Editing a minibinder against a Desulforhopalus thioredoxin family protein

The target was a thioredoxin family protein from Desulforhopalus sp. IMCC35007: MAFKMENDKQVKKMSAAIRLLNTEEFTTVRCLDLSLIAFGIPWSSPCQNQHKILVSLTKKSAGIVTIARVDVESHPEIAEKINIQTVPTLVIYQKNREIKRLVGIQSFTALQALLSDLQGNA

The starting design was an 88-residue minibinder: DDDDDDEKAQRRKALKLLRKISKKYEKKDSKAYKKFLKALKKSPKIDLENLREQAIEILEDSDSSEEEQLAATNLYFQLAKEIRKLNQ

Computed backbone of the complex, before any changes:
């Protein structure tokens, strides 16, 4: 009981946080119906600012989009494969297709409007 | 008169260059940015490592502006890519 409750707390904490993806997870997540993947250097201030906005977006948009991150320093192969040239960069995938690429820091309002449009066009 | 003063001067030069290049890159004017990338590819590894340390110091400095933070982040990103290629 106690060890299961501790694992459940860890899983919920990770679910509330935006996951840092490895290569296999990146392949899986972009195959979802709608995913937003943030490419950045997690310890840098601009990427931390974008991350805070994405955390707020996750809270307001739970279950609509899967939001995740890739650390381009830990996974330079991913960044090179999809030609990430600057960070932060957000890429929106739908069923393994890149449907939007947003360079630089994106506001909560801009992202919320964009995600709403993408779901409305289904 | 010591290494600290020389290091400050190098940091300021790096900051000025990065802000200029980052603004041109954001405006989609890639000519200066392409020259910058070419220069990085020709640089000795030790020079790239020194410049990377300056980028880190800017990122760790709480007095750095948002523009400086963004420029230093992207300098760091490009330097990491070039250093990795030299280690292969």
């Amino acid at each position: 009981m106690a060890f299961k409750m501790e694992n459940d707390k860890q899983v919920k904490k990770m679910s509330a946080a935006i996951r840092l993806l490895n290569t296999e997870e990146f392949t899986t997540v972009r195959c979802l119906d709608l995913s937003l993947i943030a490419f950045g250097i997690p310890w840098s201030s601009p990427c931390q600012n974008q991350h805070k906005i994405l955390v707020s977006l996750t809270k307001k948009s739970a279950g609509i989009v899967t939001i995740a991150r890739v650390d381009v320093e830990s996974h330079p192969e991913i960044a090179e494969k999809i030609n990430i040239q600057t960070v932060p960069t957000l890429v929106i995938y739908q069923k393994n297709r890149e449907i939007k690429r947003l360079v630089g820091i994106q506001s909560f309002t801009a992202l919320q409007a964009l995600l709403s449009d993408l779901q409305g066009n289904a | 008169d010591d290494d600290d003063d020389d290091e400050k001067a190098q940091r300021r030069k790096a900051l000025k260059l990065l802000r200029k290049i980052s603004k041109k890159y954001e405006k989609k004017d890639s000519k200066a940015y392409k020259k910058f990338l070419k220069a990085l590819k020709k640089s000795p590894k030790i020079d790239l490592e020194n410049l990377r340390e300056q980028a880190i110091e800017i990122l760790e400095d709480s007095d750095s502006s948002e523009e400086e933070q963004l420029a230093a982040t992207n300098l760091y990103f490009q330097l990491a890519k070039e250093i990795r290629k030299l280690n292969q």

The site combined target loop residues (I41, W43, S44, V72, E73 and I84 through V87) with helical ones, including P46, P76 and E80. Binder helix 4 supplied most contacts, with Y76 against target I41, W43 and E73, and F77 against target V72 and I84 through V87. Every structure and binding outcome here was computed, not measured. Each round edited the incumbent, the best design up to that point.

Round 1 tried Q69M and L70G in helix 4, and predicted affinity was much lower. Both original residues had rested on target P46, and the variant could not be placed reliably. Glycine may have cost both packing and helix stability.

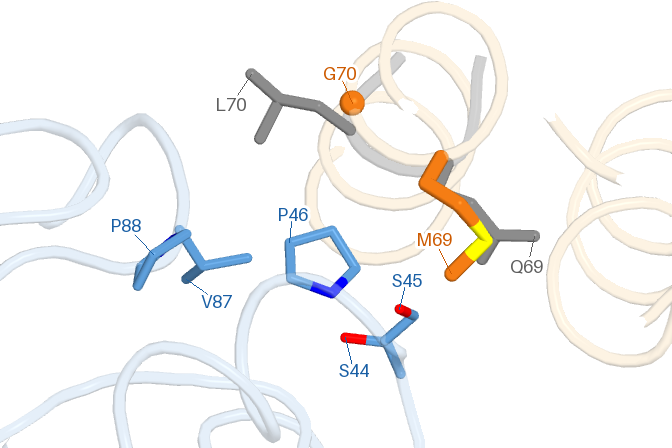
Q69M and L70G overlaid on the earlier pose near target P46, with old side chains gray, new ones orange and target residues blue. Only one of the repeated predictions is pictured each time, with dashes for its possible hydrogen bonds; some don't hold up in repeat predictions, and the text doesn't count them.

Round 2 combined L70I, Y76R and R84Q, which were predicted to be harmful. I70 still touched target P46, and R76 replaced tyrosine's hydrogen bond to target E73 with a salt bridge. Q84 lost the salt bridge to target E80. Either that loss or the missing aromatic ring could have been responsible.

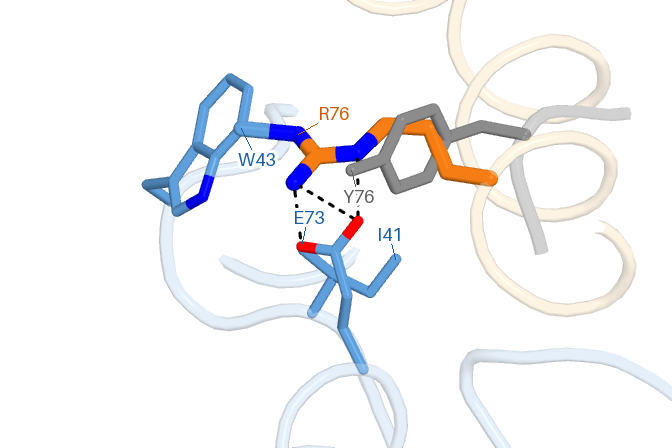
Y76R with target I41, W43 and E73.

With N74H and Y76T in round 3, predicted affinity fell sharply. N74 had hydrogen-bonded to the backbone of target V87, a bond that histidine's different geometry might not preserve, and threonine lacked tyrosine's reach. No dependable pose emerged to test either idea.

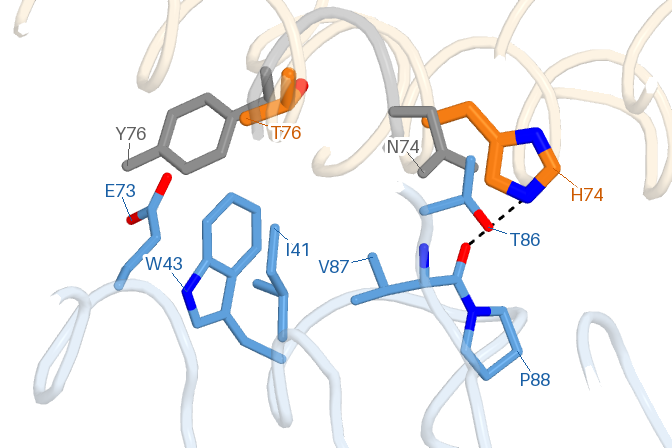
Y76T and N74H with target W43, E73 and V87.

Round 4 brought T73M, Q78H and K81P, together predicted to be very harmful. T73 had hydrogen-bonded to target S44, and Q78 to the backbone of target Q85. The new placement was uncertain, and proline alone might have disrupted helix 4.

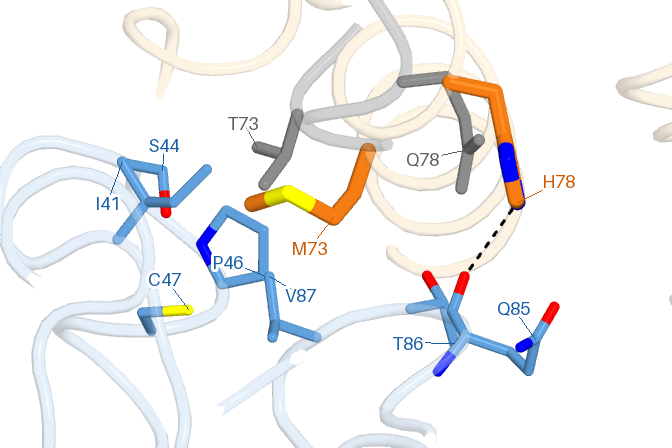
T73M and Q78H with target S44 and Q85.

Y25L, N74L and R84K gave much lower predicted affinity in round 5. Y25, in helix 1, and N74 had both touched target T86. Leucine's side chain could not replace asparagine's hydrogen bond, a plausible cause, although there was no trustworthy complex to inspect.

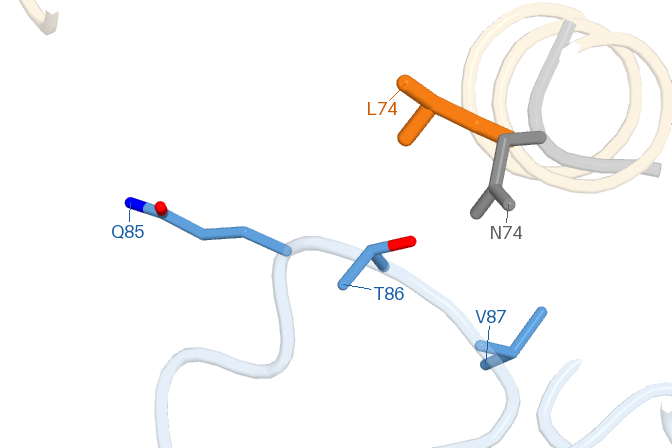
N74L with target Q85, T86 and V87.

Round 6 tested Y25M, L70D and Y76F, and predicted affinity dropped steeply. The binding geometry was unresolved. Aspartate probably suited the nonpolar ring of target P46 poorly, while phenylalanine lacked the hydroxyl that had bonded to target E73.

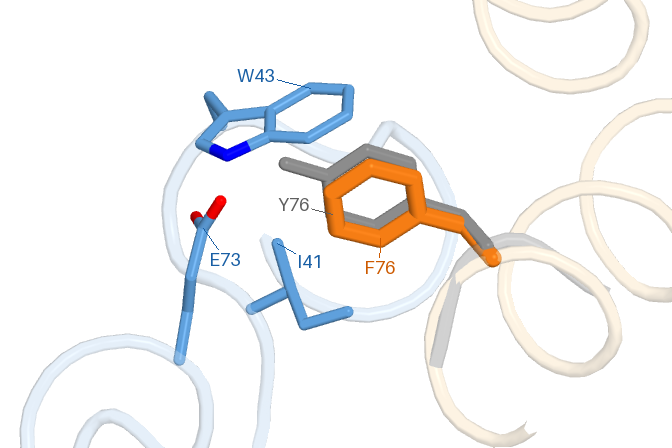
Y76F with target I41, W43 and E73.

In round 7, L59M, Y76I and F77L lowered predicted affinity. M59, in helix 3, extended its contact from target W43 through P46. However, I76 kept only target W43, and L77 only target T86 and V87. Losing both rings apparently outweighed the gains elsewhere.

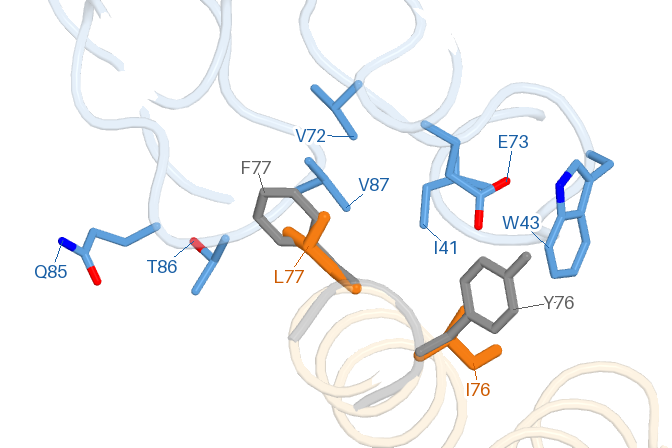
F77L and Y76I with target W43, V72, E73 and V87.

Round 8 made Y25Q, T73F and N74H, a set predicted to be strongly harmful. No convincing pose resulted. Phenylalanine may have been too bulky where threonine had met target S44, and the asparagine that bonded to target V87 was also gone.

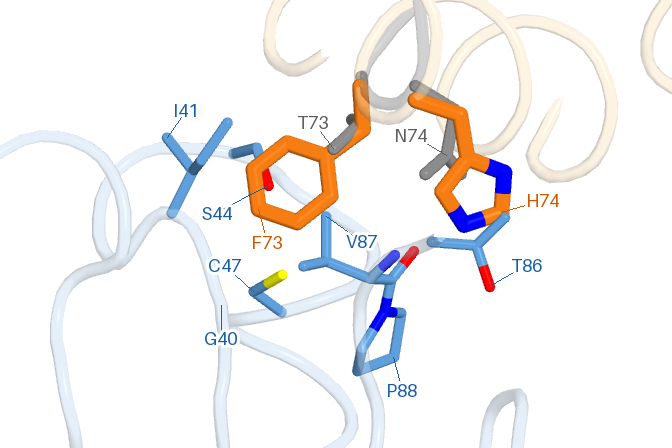
T73F and N74H overlaid on the earlier pose near target S44 and V87.

T73E and F77M, in round 9, left predicted affinity far lower. A long, charged side chain replaced the small partner of target S44, and a flexible one replaced the ring beside target V72. Either might explain why the variant had no clear placement.

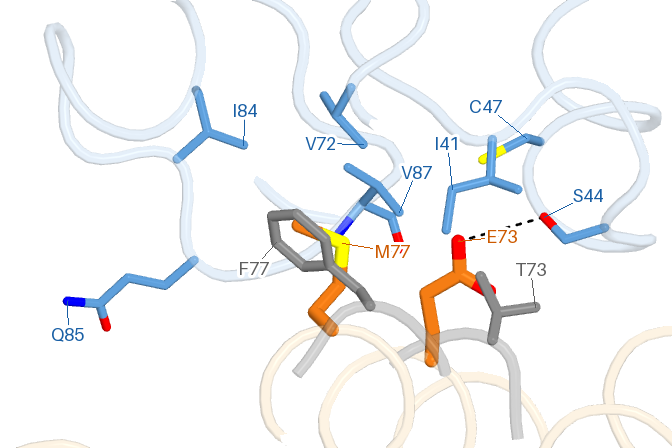
F77M and T73E with target S44, V72 and I84.

Round 10 introduced Y33K, Y76T and F77Y, and predicted affinity was much lower. Position 33, in helix 2, lost a faint contact with target Q85. Y77 gained a hydrogen bond to the backbone of target I84 but left target T86 and V87, while T76 lost target W43 and the bond to target E73. The new bond seemingly could not repay those losses.

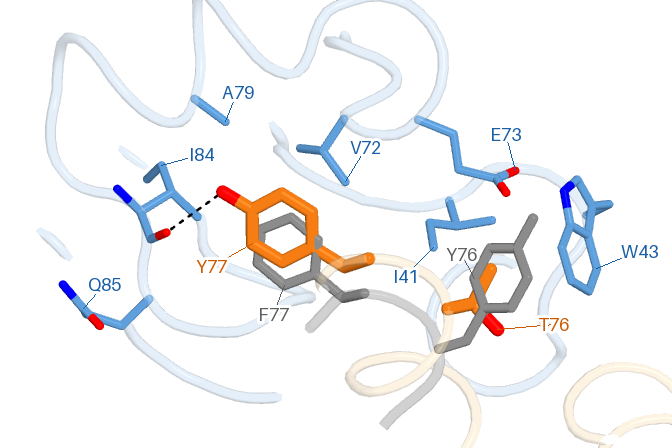
F77Y and Y76T with target W43, E73 and I84.

The round 11 pair, F77V and R84M, was predicted to be very harmful. Valine was probably too short to fill phenylalanine's place, and methionine could not form arginine's salt bridge with target E80. The pose was unreliable, and the starting design remained the incumbent.

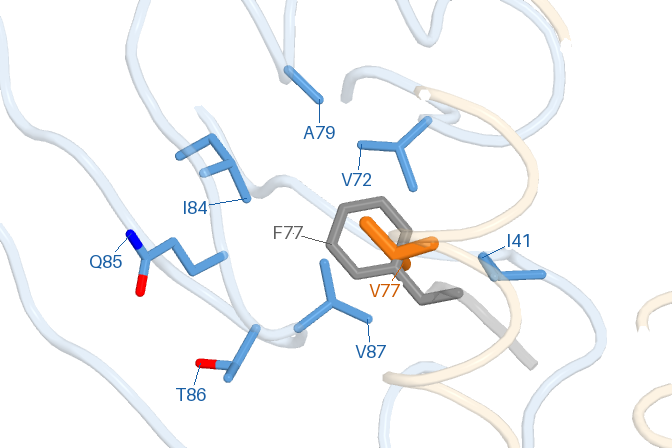
F77V with target V72 and I84 through V87.

Round 12 tried L59E and L70F, and predicted affinity was higher. E59 kept leucine's contact with target W43, reached target S44, and hydrogen-bonded to both the backbone and side chain of target S45. A carboxylate suits such amide and hydroxyl donors, which may explain the gain. However, F70 also moved from target P46 to target T86 and P88, so neither edit could take sole credit. Both were carried forward.

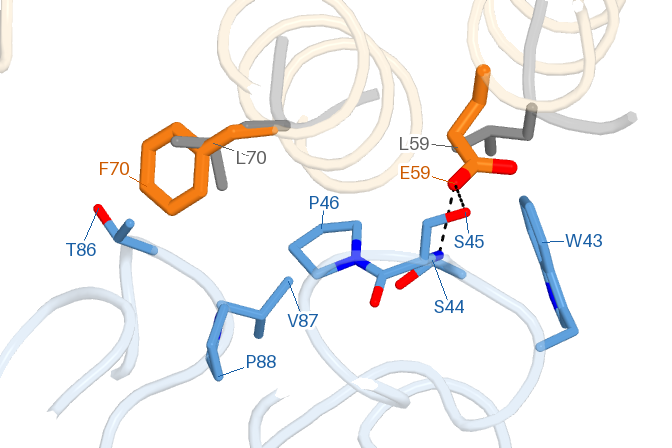
L70F and L59E with target W43, S45, T86 and P88.

Against this new incumbent, round 13's Y76I, F77W and K81V gave far lower predicted affinity. W77 touched more of the target, adding its A79 and T86. But I76 retained only target W43, and V81 lost lysine's hydrogen bond to the backbone of target I84. Those losses may have dominated, leaving tryptophan's own effect unknown.

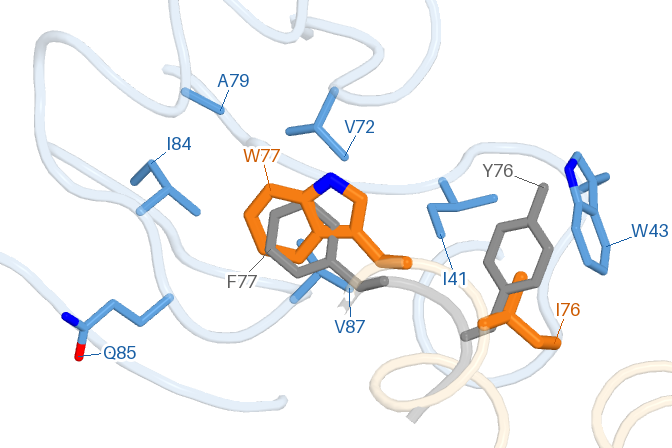
F77W and Y76I with target I41, W43, A79 and I84.

Round 14 combined S65V, F70I and R84Y, which were predicted to be helpful. I70 returned to target P46, and Y84 lay against target P76 and E77, where the incumbent's arginine had touched only the proline. Loop position 65 made no lasting contact before or after. In helix 3, R52 and A55 gained contact with target W43 and R52 formed a salt bridge with target E73, although E59 lost its bond to the target S45 side chain. Broader packing may have helped, but the edits were not separated. This variant became the incumbent.

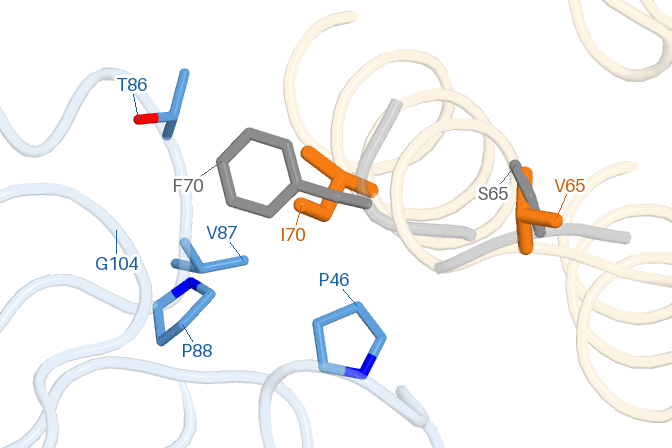
F70I and S65V with target P46, T86 and P88.

With L48K, Q69V and Y76H in round 15, predicted affinity was much lower. Position 48 stayed off the interface, and V69 still met target P46. H76 kept the hydrogen bond to target E73 but lost target I41, and the binder shifted, losing the R52 and A55 contacts. Preserving that bond was apparently not enough.

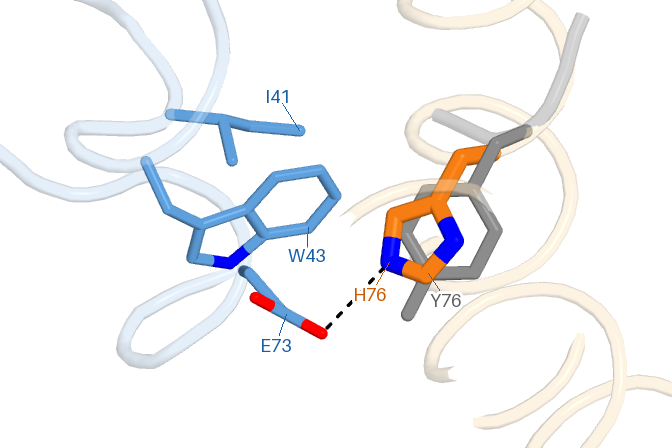
Y76H with target I41, W43 and E73.

Round 16 tested P44F and R52M, predicted together to be strongly harmful. M52 lost both arginine's packing against target W43 and its salt bridge with target E73, a likely cause, and Q78 lost its bond to target Q85. Binder position 44 had no steady contact either way, but removing its proline could have altered the loop.

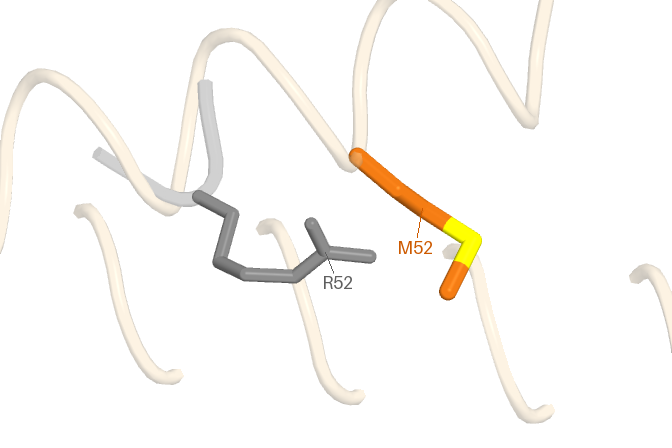
R52M with the old binder overlaid on the new pose and no target residue near enough to draw.

The best design overall came from round 14. It carried L59E, S65V, L70I and R84Y, and had higher predicted affinity than the start: DDDDDDEKAQRRKALKLLRKISKKYEKKDSKAYKKFLKALKKSPKIDLENLREQAIEIEEDSDSVEEEQIAATNLYFQLAKEIYKLNQ

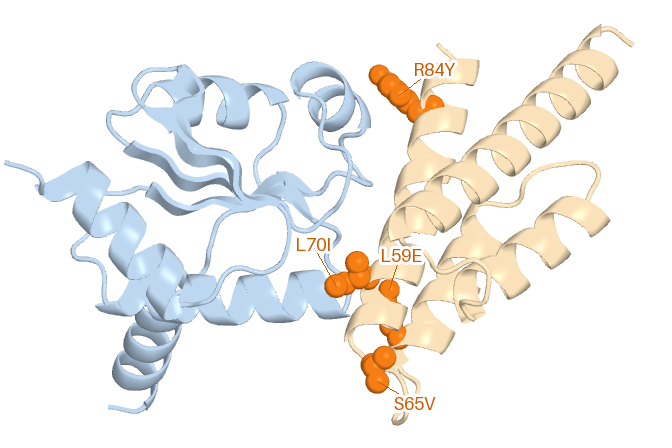
The final complex, with the target pale blue, the binder pale orange and side chains changed from the start as orange spheres.

For this target, the predictions favored an aromatic core on binder helix 4: Y76 to cover target I41 and W43 while bonding to target E73, and F77 to lie among target I41, V72, A79 and I84 through V87. Around it they favored compact polar residues, T73 for target S44 and N74 for the target V87 backbone, with Q78 and K81 adding backbone bonds. Every variant that changed any of these fared worse, although edits always came in groups, so individual preferences remained inferences.

At the edges, the predictions favored glutamate at binder position 59 for target S45, a hydrophobic residue at 70, and arginine at 52 for target W43 and E73, and they accommodated tyrosine at 84 beside target P76. They argued against shrinking the central aromatics, enlarging position 73, putting aspartate at 70, or introducing glycine or proline into helix 4.